# Mutating a nanobody against the phage XkdN-like tail assembly chaperone

The target is the phage XkdN-like tail assembly chaperone protein (TAC).

Target sequence: MERKDMMTLLKRAVIQTLKEGFSISVYGERVPQKAKVPCFSVTVEETNQKRLLGRRRAVEAKLKVRYTGAEENDKKETAAAVADGLYEVLWLVGSAERFGARSMSHTMTEDGVDFFVTYGWQIIVEQQEALMERLEYNGEKVIGYEENEV

Starting nanobody, with each chain numbered sequentially: QVQLQESGGGLVQPGSSLRLSCAASGFTFELYGMHWVRQAPGKGPEWVSSINSNGIITNYATSVKGRFSISRDNPSKTLYLQMNSLRPEDSAVYYCARAKKVINLTNSRDFDYRGQGTQVTVSS

Modelled complex:
Amino acid sequence: MERKDMMTLLKRAVIQTLKEGFSISVYGERVPQKAKVPCFSVTVEETNQKRLLGRRRAVEAKLKVRYTGAEENDKKETAAAVADGLYEVLWLVGSAERFGARSMSHTMTEDGVDFFVTYGWQIIVEQQEALMERLEYNGEKVIGYEENEV
Amino acid sequence: QVQLQESGGGLVQPGSSLRLSCAASGFTFELYGMHWVRQAPGKGPEWVSSINSNGIITNYATSVKGRFSISRDNPSKTLYLQMNSLRPEDSAVYYCARAKKVINLTNSRDFDYRGQGTQVTVSS
Repeated sequence: MERKDMMTLLKRAVIQTLKEGFSISVYGERVPQKAKVPCFSVTVEETNQKRLLGRRRAVEAKLKVRYTGAEENDKKETAAAVADGLYEVLWLVGSAERFGARSMSHTMTEDGVDFFVTYGWQIIVEQQEALMERLEYNGEKVIGYEENEV
Repeated sequence: QVQLQESGGGLVQPGSSLRLSCAASGFTFELYGMHWVRQAPGKGPEWVSSINSNGIITNYATSVKGRFSISRDNPSKTLYLQMNSLRPEDSAVYYCARAKKVINLTNSRDFDYRGQGTQVTVSS
């Protein structure tokens, strides 16, 4: 069974949503020196994890979507319209794996908008069986340790 | 300083064709959907056609579907309306209008700016 990287799926979903919702270039983490404007760029701003019951953890990813506008007389009006559009399109992204926004915010910049959106999912951390099988060994629980049986 | 300027209207006979143009300036044209709206004397405005910002999604009023074709050229910031098989009831002032929202996925006909219009008159 192939593993799926939820972060990669999320970034792809956000990029695709931007391409479908707007008609300008979208870049990922690598923005060319002479990137065409207007454009979006999508970067991971922050991730965090919180422990849940048992072996579950909640994962959150905060993405930054930067709009960089062209030099036009109404560039501020256009940037504001873009921010409004980002709230509308980034609320729910993806198709097979869907991600709902937990929070969204933006700041206006000199050249456009910095838009921030947080998504989340859960993961299960594997560790328990080998540790439980060794309870008799020393009467002490050893977290994350497992004797290698090849 | 958003400017929209229509051209290409005129007096033609029924069955003729015309191509209207709309030159856009003062805004980022490629981010906005666009509309054509027409208004005959003594009548309210009538929506004619819409095109999304990348030109892939187009919509038409029932009265013009199959006869009119909307298109755009984003590098030249120009919107077009090809009008074929013109009829006397197509006579109106034709306006191009900028969609109020910048997202592609809306069917809204709302607009925030329009041009001064170009007159199309179809008569024998």

Every structure and outcome here is a computed prediction, not a laboratory measurement.

## Trial 1: F27K/V102L

Binder F27, in CDR1, grazes target E72 and D74, while V102, in CDR3, rests against target F22, A81 and V82. With F27K/V102L, the predicted hold on the target loosens sharply. No reliable binding mode emerges. Leucine may crowd the hydrophobic patch, but either mutation could be responsible.

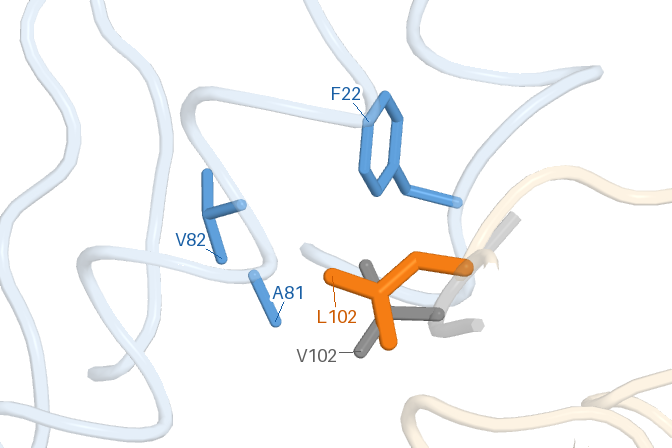
V102L beside target F22, A81 and V82, with the old side chain gray, the new one orange and target residues blue. Here and below, any dashes link polar atoms that lie close in one sampled model; a bond that most other predictions lack is treated as absent in the text.

## Trial 2: S53N/V102W

Binder S53, in CDR2, hydrogen-bonds to target S23, and V102 covers the hydrophobic patch. The computed verdict on S53N/V102W is strongly detrimental. The nanobody cannot be placed with confidence, plausibly because tryptophan needs far more room than valine.

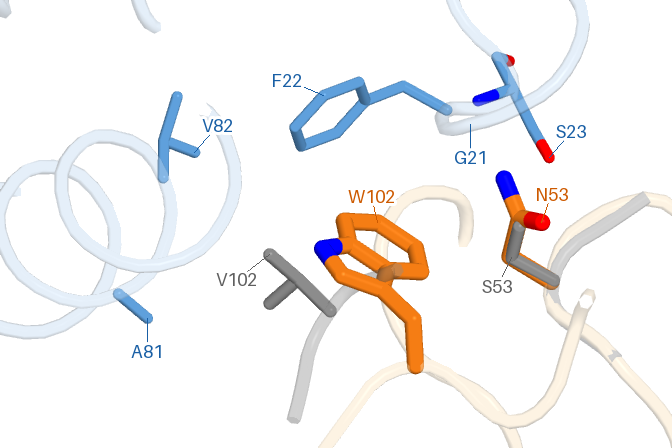
V102W and S53N laid onto the incumbent's pose, near target F22, S23, A81 and V82.

## Trial 3: L31K/Y32R

In CDR1, L31 lies against target I24 and Y67, and Y32 hydrogen-bonds to target T78. By the model's reckoning, L31K/Y32R is a much weaker binder than the incumbent. Its placement is uncertain, but burying two charges against a largely uncharged surface is probably costly.

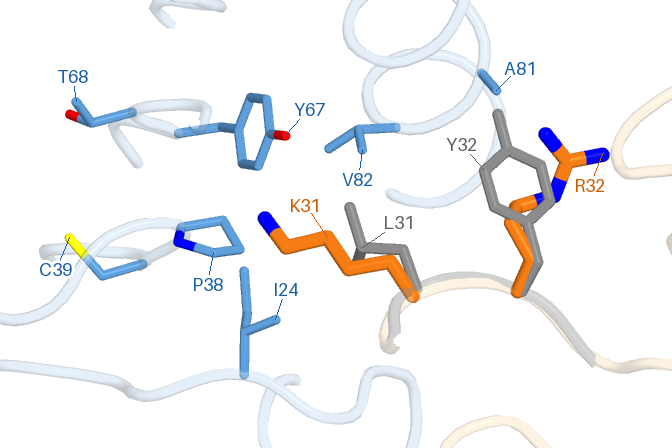
L31K and Y32R laid onto the incumbent's pose, near target I24, P38, Y67 and V82.

## Trial 4: T28R/S53K

Binder T28, in CDR1, touches target P38, and S53 bonds to target S23. The binder with T28R/S53K is a far weaker predicted hit than the incumbent. No convincing complex forms. Long, charged side chains may fit poorly where small hydroxyl-bearing ones sit.

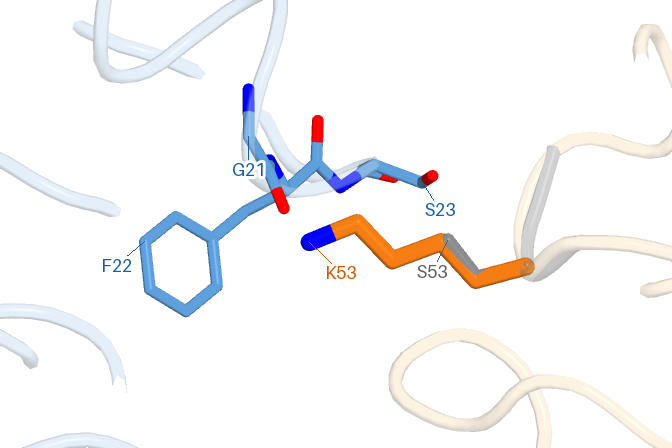
S53K laid onto the incumbent's pose, near target G21, F22 and S23.

## Trial 5: F27N/V102A

Binder F27 skims target E72 and D74, and V102 meets target F22, A81 and V82. Predicted affinity for F27N/V102A improves, and this variant becomes the incumbent.

N27 remains peripheral. A102 keeps target A81 and V82 but gives up F22, and binder I103 loses target V89. Meanwhile, binder Q1 gains a backbone hydrogen bond to target N73, and binder T28 bonds to target D74 through backbone and side chain. The smaller residues may let CDR1 settle against this target loop, though neither earns the credit alone.

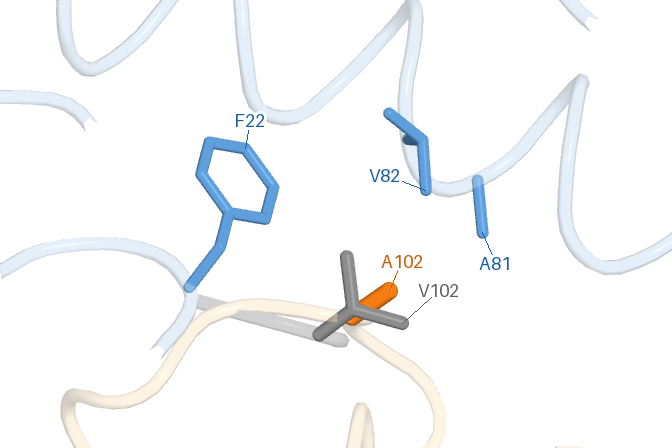
V102A beside target F22, A81 and V82.

## Trial 6: E30Y/N54D/Y113F

E30 in CDR1 leans on target P38, N54 in CDR2 brushes target S23, and Y113 in CDR3 contacts and hydrogen-bonds to target E77. Introduce E30Y/N54D/Y113F and you get a steep decline in predicted binding. The pose is unresolved. Phenylalanine lacks the hydroxyl that tyrosine offers a carboxylate, which is one possible cause.

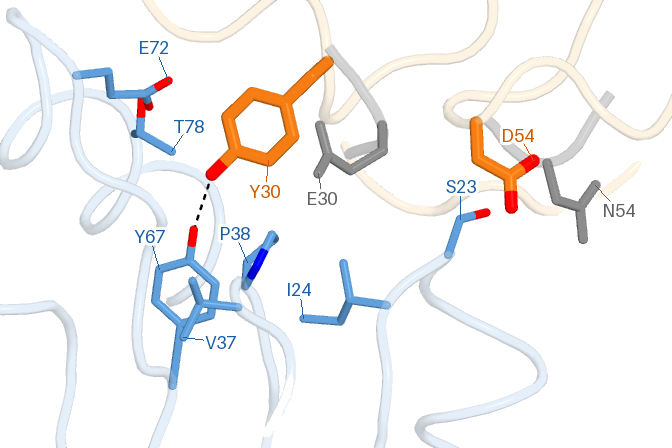
E30Y and N54D near target S23, I24, P38 and Y67.

## Trial 7: G26W/T28H/N54Q

G26 in CDR1 borders target E72, N73 and D74. Binder T28 bonds to target D74 and touches T78, while binder N54 grazes target S23. With G26W/T28H/N54Q, the modelled grip slackens greatly. There is no dependable pose to inspect, but the two rings may obstruct CDR1's approach to the target loop.

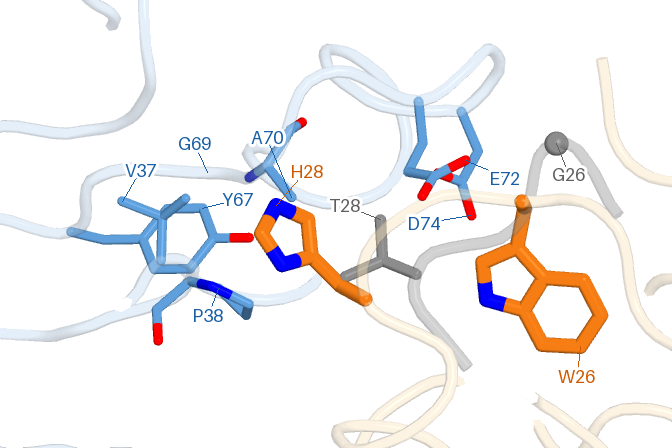
T28H and G26W laid onto the incumbent's pose, near target P38, Y67, E72 and D74.

## Trial 8: N54R/N104P/Y113V

Binder N54 skims target S23. In CDR3, N104 hydrogen-bonds to the backbone of target E20 and G21, and Y113 to target E77. The prediction judges N54R/N104P/Y113V highly detrimental. The binding mode is undetermined. Lost hydrogen bonds are a likely contributor, since proline has no backbone NH and valine no hydroxyl.

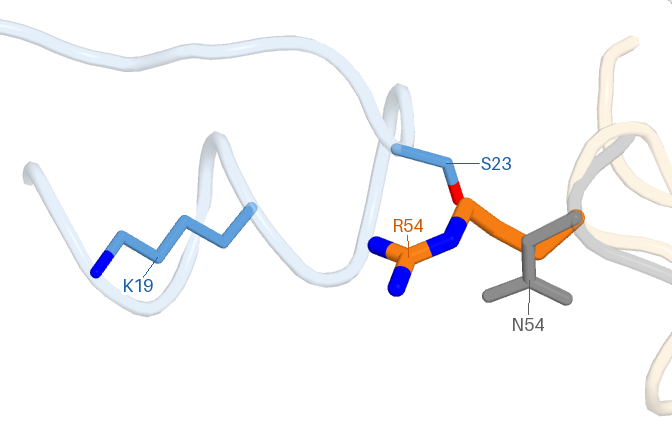
N54R laid onto the incumbent's pose, near target K19 and S23.

## Trial 9: A102I/R109Y

In CDR3, A102 sits against target A81 and V82, while R109 has no lasting target contact. The model rates A102I/R109Y a much weaker binder than the incumbent. I102 also reaches target F22, but binder L31 loses its contact there, and Y109 stays unengaged. Isoleucine may crowd the patch, although position 109 could affect loop shape.

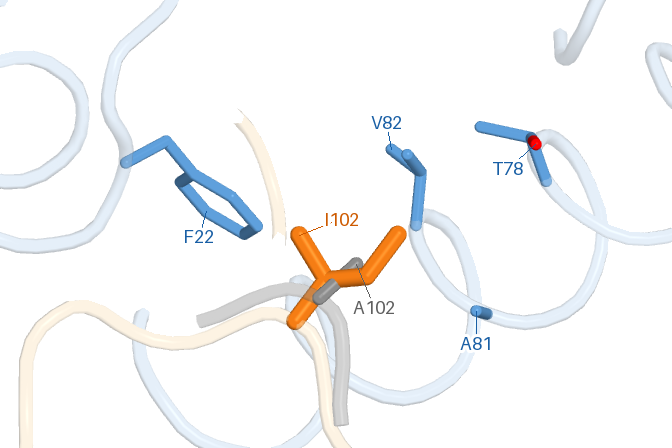
A102I among target F22, T78, A81 and V82.

## Trial 10: I57T/F111Y

Neither I57 in CDR2 nor F111 in CDR3 consistently touches the target. The binder with I57T/F111Y is a stronger predicted hit and becomes the incumbent. The new residues make no steady contact either, so the interface does not explain the gain. Both add a hydroxyl, which might suit solvent exposure or help support the loops.

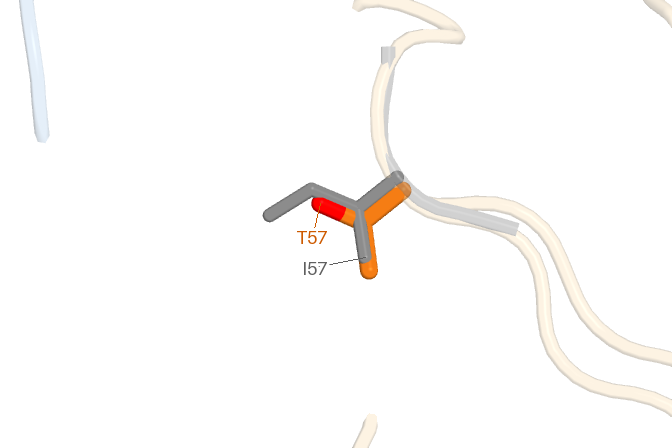
I57T, with no target residue close enough to be drawn.

## Trial 11: G26R/Y113K

Binder G26 lightly touches target E72, N73 and D74, and Y113 bonds to target E77. Computed affinity for G26R/Y113K falls far below the incumbent's. No trustworthy pose results. Positive charges look attractive beside these acids, but apparently cannot make up for losing glycine's compactness, tyrosine's geometry, or both.

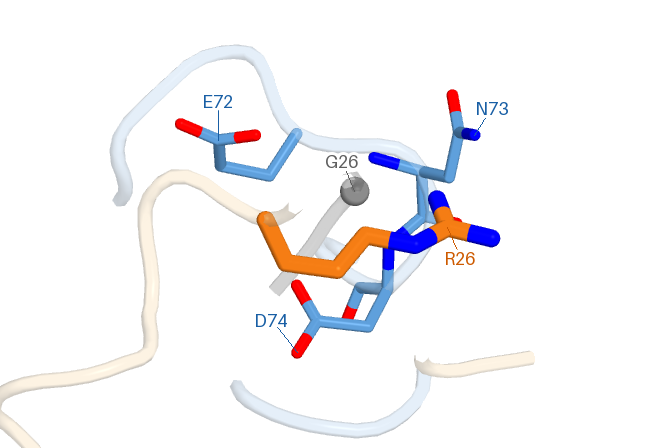
G26R laid onto the incumbent's pose, near target E72, N73 and D74.

## Trial 12: G26N/Y32F

Binder G26 borders the same acidic loop, while Y32 rests on target T78 and hydrogen-bonds to it. Introduce G26N/Y32F and expected binding drops sharply.

F32 touches target T78 and A81 without the hydrogen bond, and N26 no longer reaches target N73. Binder T28 trades its bonds to target D74 for bonding to E72, and binder E30 leaves target P38. CDR1 seems to shift, which either mutation could cause.

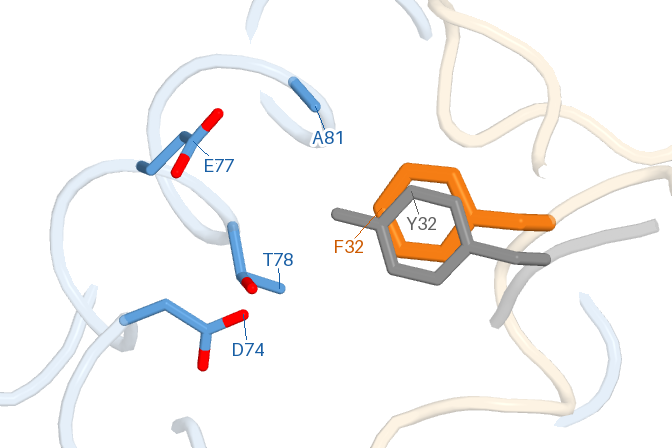
Y32F beside target D74, E77, T78 and A81.

## Trial 13: N27S/S53G/I56R

Binder N27 grazes target E72 and D74. In CDR2, S53 bonds to target S23, and I56 has no regular partner. With N27S/S53G/I56R, the predicted hold tightens, and all three mutations are carried forward.

S27 remains peripheral, G53 gives up the hydrogen bond, and R56 makes no steady contact. New packing appears elsewhere: binder T28 with target P38, binder E30 with target I24, and binder L31 with target V82. The combination may seat CDR1 more snugly.

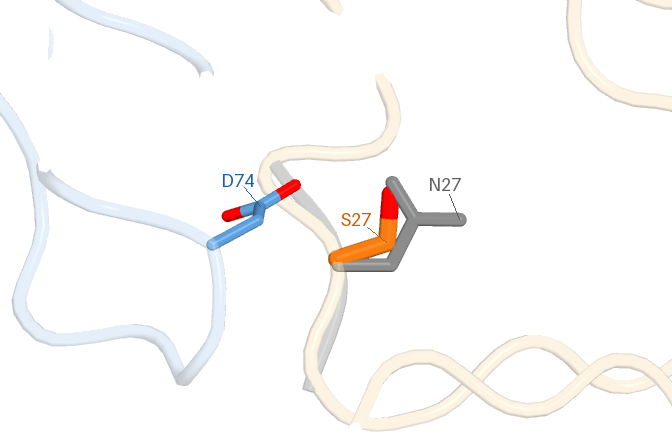
N27S beside target D74.

## Trial 14: Y32F/G53H

Binder Y32 hydrogen-bonds to target T78, and G53 just reaches target S23. The computed verdict on Y32F/G53H is severely detrimental.

H53 bonds to target S23 and binder A102 gains a backbone bond to target A81. However, F32 loses the bond to target T78, and binder Q1 and G26 lose theirs to target N73. Both variants containing Y32F fare badly, suggesting that the hydroxyl matters, though neither isolates it.

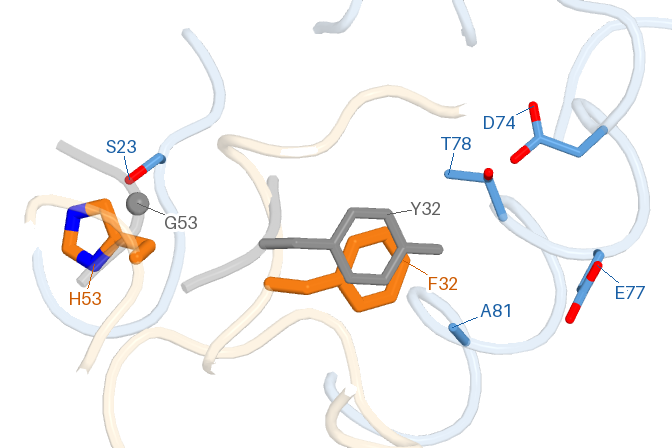
Y32F and G53H near target S23, E77, T78 and A81.

## Trial 15: A102V/I103V

In CDR3, A102 now touches target A81, and I103 lies against target F22 and G85. By the model's reckoning, A102V/I103V binds about as well as the incumbent, which stays. V102 adds target F22 and V82, and V103 adds target V89, but binder E30 and L31 lose target I24 and V82, respectively. Gains in CDR3 may cancel losses in CDR1.

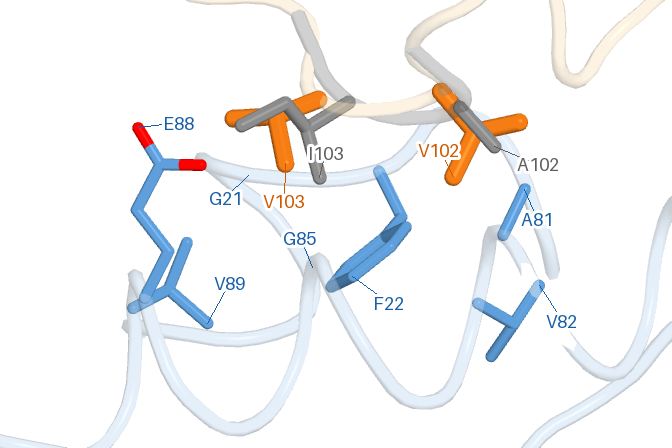
I103V and A102V near target F22, A81, V82, G85 and V89.

## Trial 16: S27F/A99D/A102I

Binder S27 skims target E72 and D74. In CDR3, A99 has no persistent contact, and A102 meets target A81. The binder with S27F/A99D/A102I is a far weaker predicted hit.

Contacts at 27 and 99 are unchanged, and I102 adds target F22 and V82. Yet backbone bonds vanish between binder Q1 and target N73, and between binder G26 and target N73 and D74. Added bulk may lever that edge away, or the aspartate may disturb CDR3.

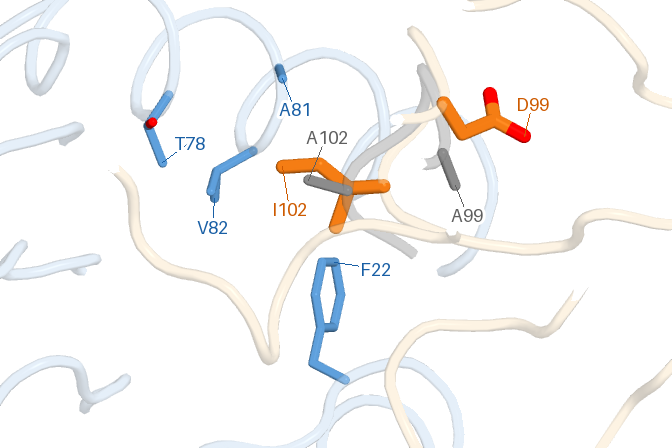
A102I and A99D with target F22, T78, A81 and V82.

## Trial 17: S27M/N104G/Y113H

Binder S27 borders the acidic loop, N104 hydrogen-bonds along target E20 to S23, and Y113 both contacts and bonds to target E77. Predicted affinity for S27M/N104G/Y113H declines greatly from the incumbent's.

M27 stays marginal, G104 merely grazes target G21, and H113 bonds to target E77 without the packing. Binder Q1 and G26 also release target N73. Losing the asparagine's network probably hurts, although the other mutations may contribute.

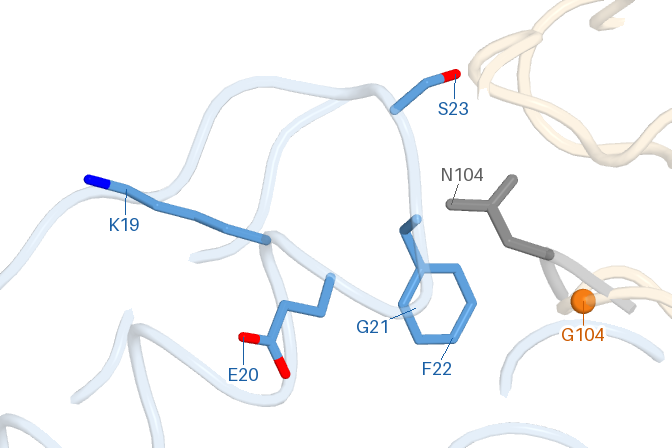
N104G beside target K19, E20, G21, F22 and S23.

## The best design and what the target wants

The incumbent from trial 13 is the best overall, and is predicted to bind far better than the start. It carries F27S/S53G/I56R/I57T/V102A/F111Y.

Final sequence: QVQLQESGGGLVQPGSSLRLSCAASGSTFELYGMHWVRQAPGKGPEWVSSINGNGRTTNYATSVKGRFSISRDNPSKTLYLQMNSLRPEDSAVYYCARAKKAINLTNSRDYDYRGQGTQVTVSS

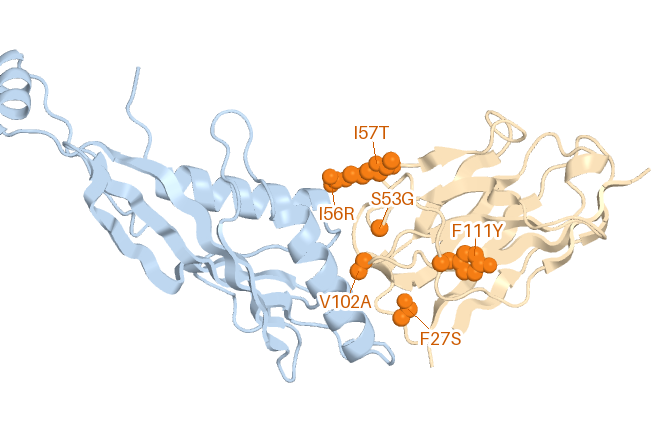
The whole final complex, with the target pale blue, the binder pale orange and side chains that differ from the start as orange spheres.

Every trial combines mutations, so preferences at single positions are inferences. In CDR1, the predictions favor a close approach to target N73 and D74: glycine at 26, a small polar residue at 27 and a hydrogen-bonding threonine at 28, helped by the backbone of binder Q1. They also favor a hydrophobic L31 against target F22, I24, P38, Y67 and V82, and the Y32 hydroxyl toward target T78.

In CDR3, they favor alanine or valine at 102 and a branched aliphatic residue at 103, over the patch around target F22, A81 and G85. Binder N104 supplies an amide for the target's E20 to S23 loop, and Y113 a ring and hydroxyl for target E77. Salt bridges join binder K77 to target E72, binder R98 to target D74 and E77, and binder K101 to target E88, though no trial tests them.

The predictions disfavor variants with anything larger than valine at 102, larger side chains at 26, 28 or 53, positive charges at 31 and 32, or replacements for Y32, N104 and Y113. Extra local contacts appear to count for little when they cost the backbone bonds to the target's acidic loop.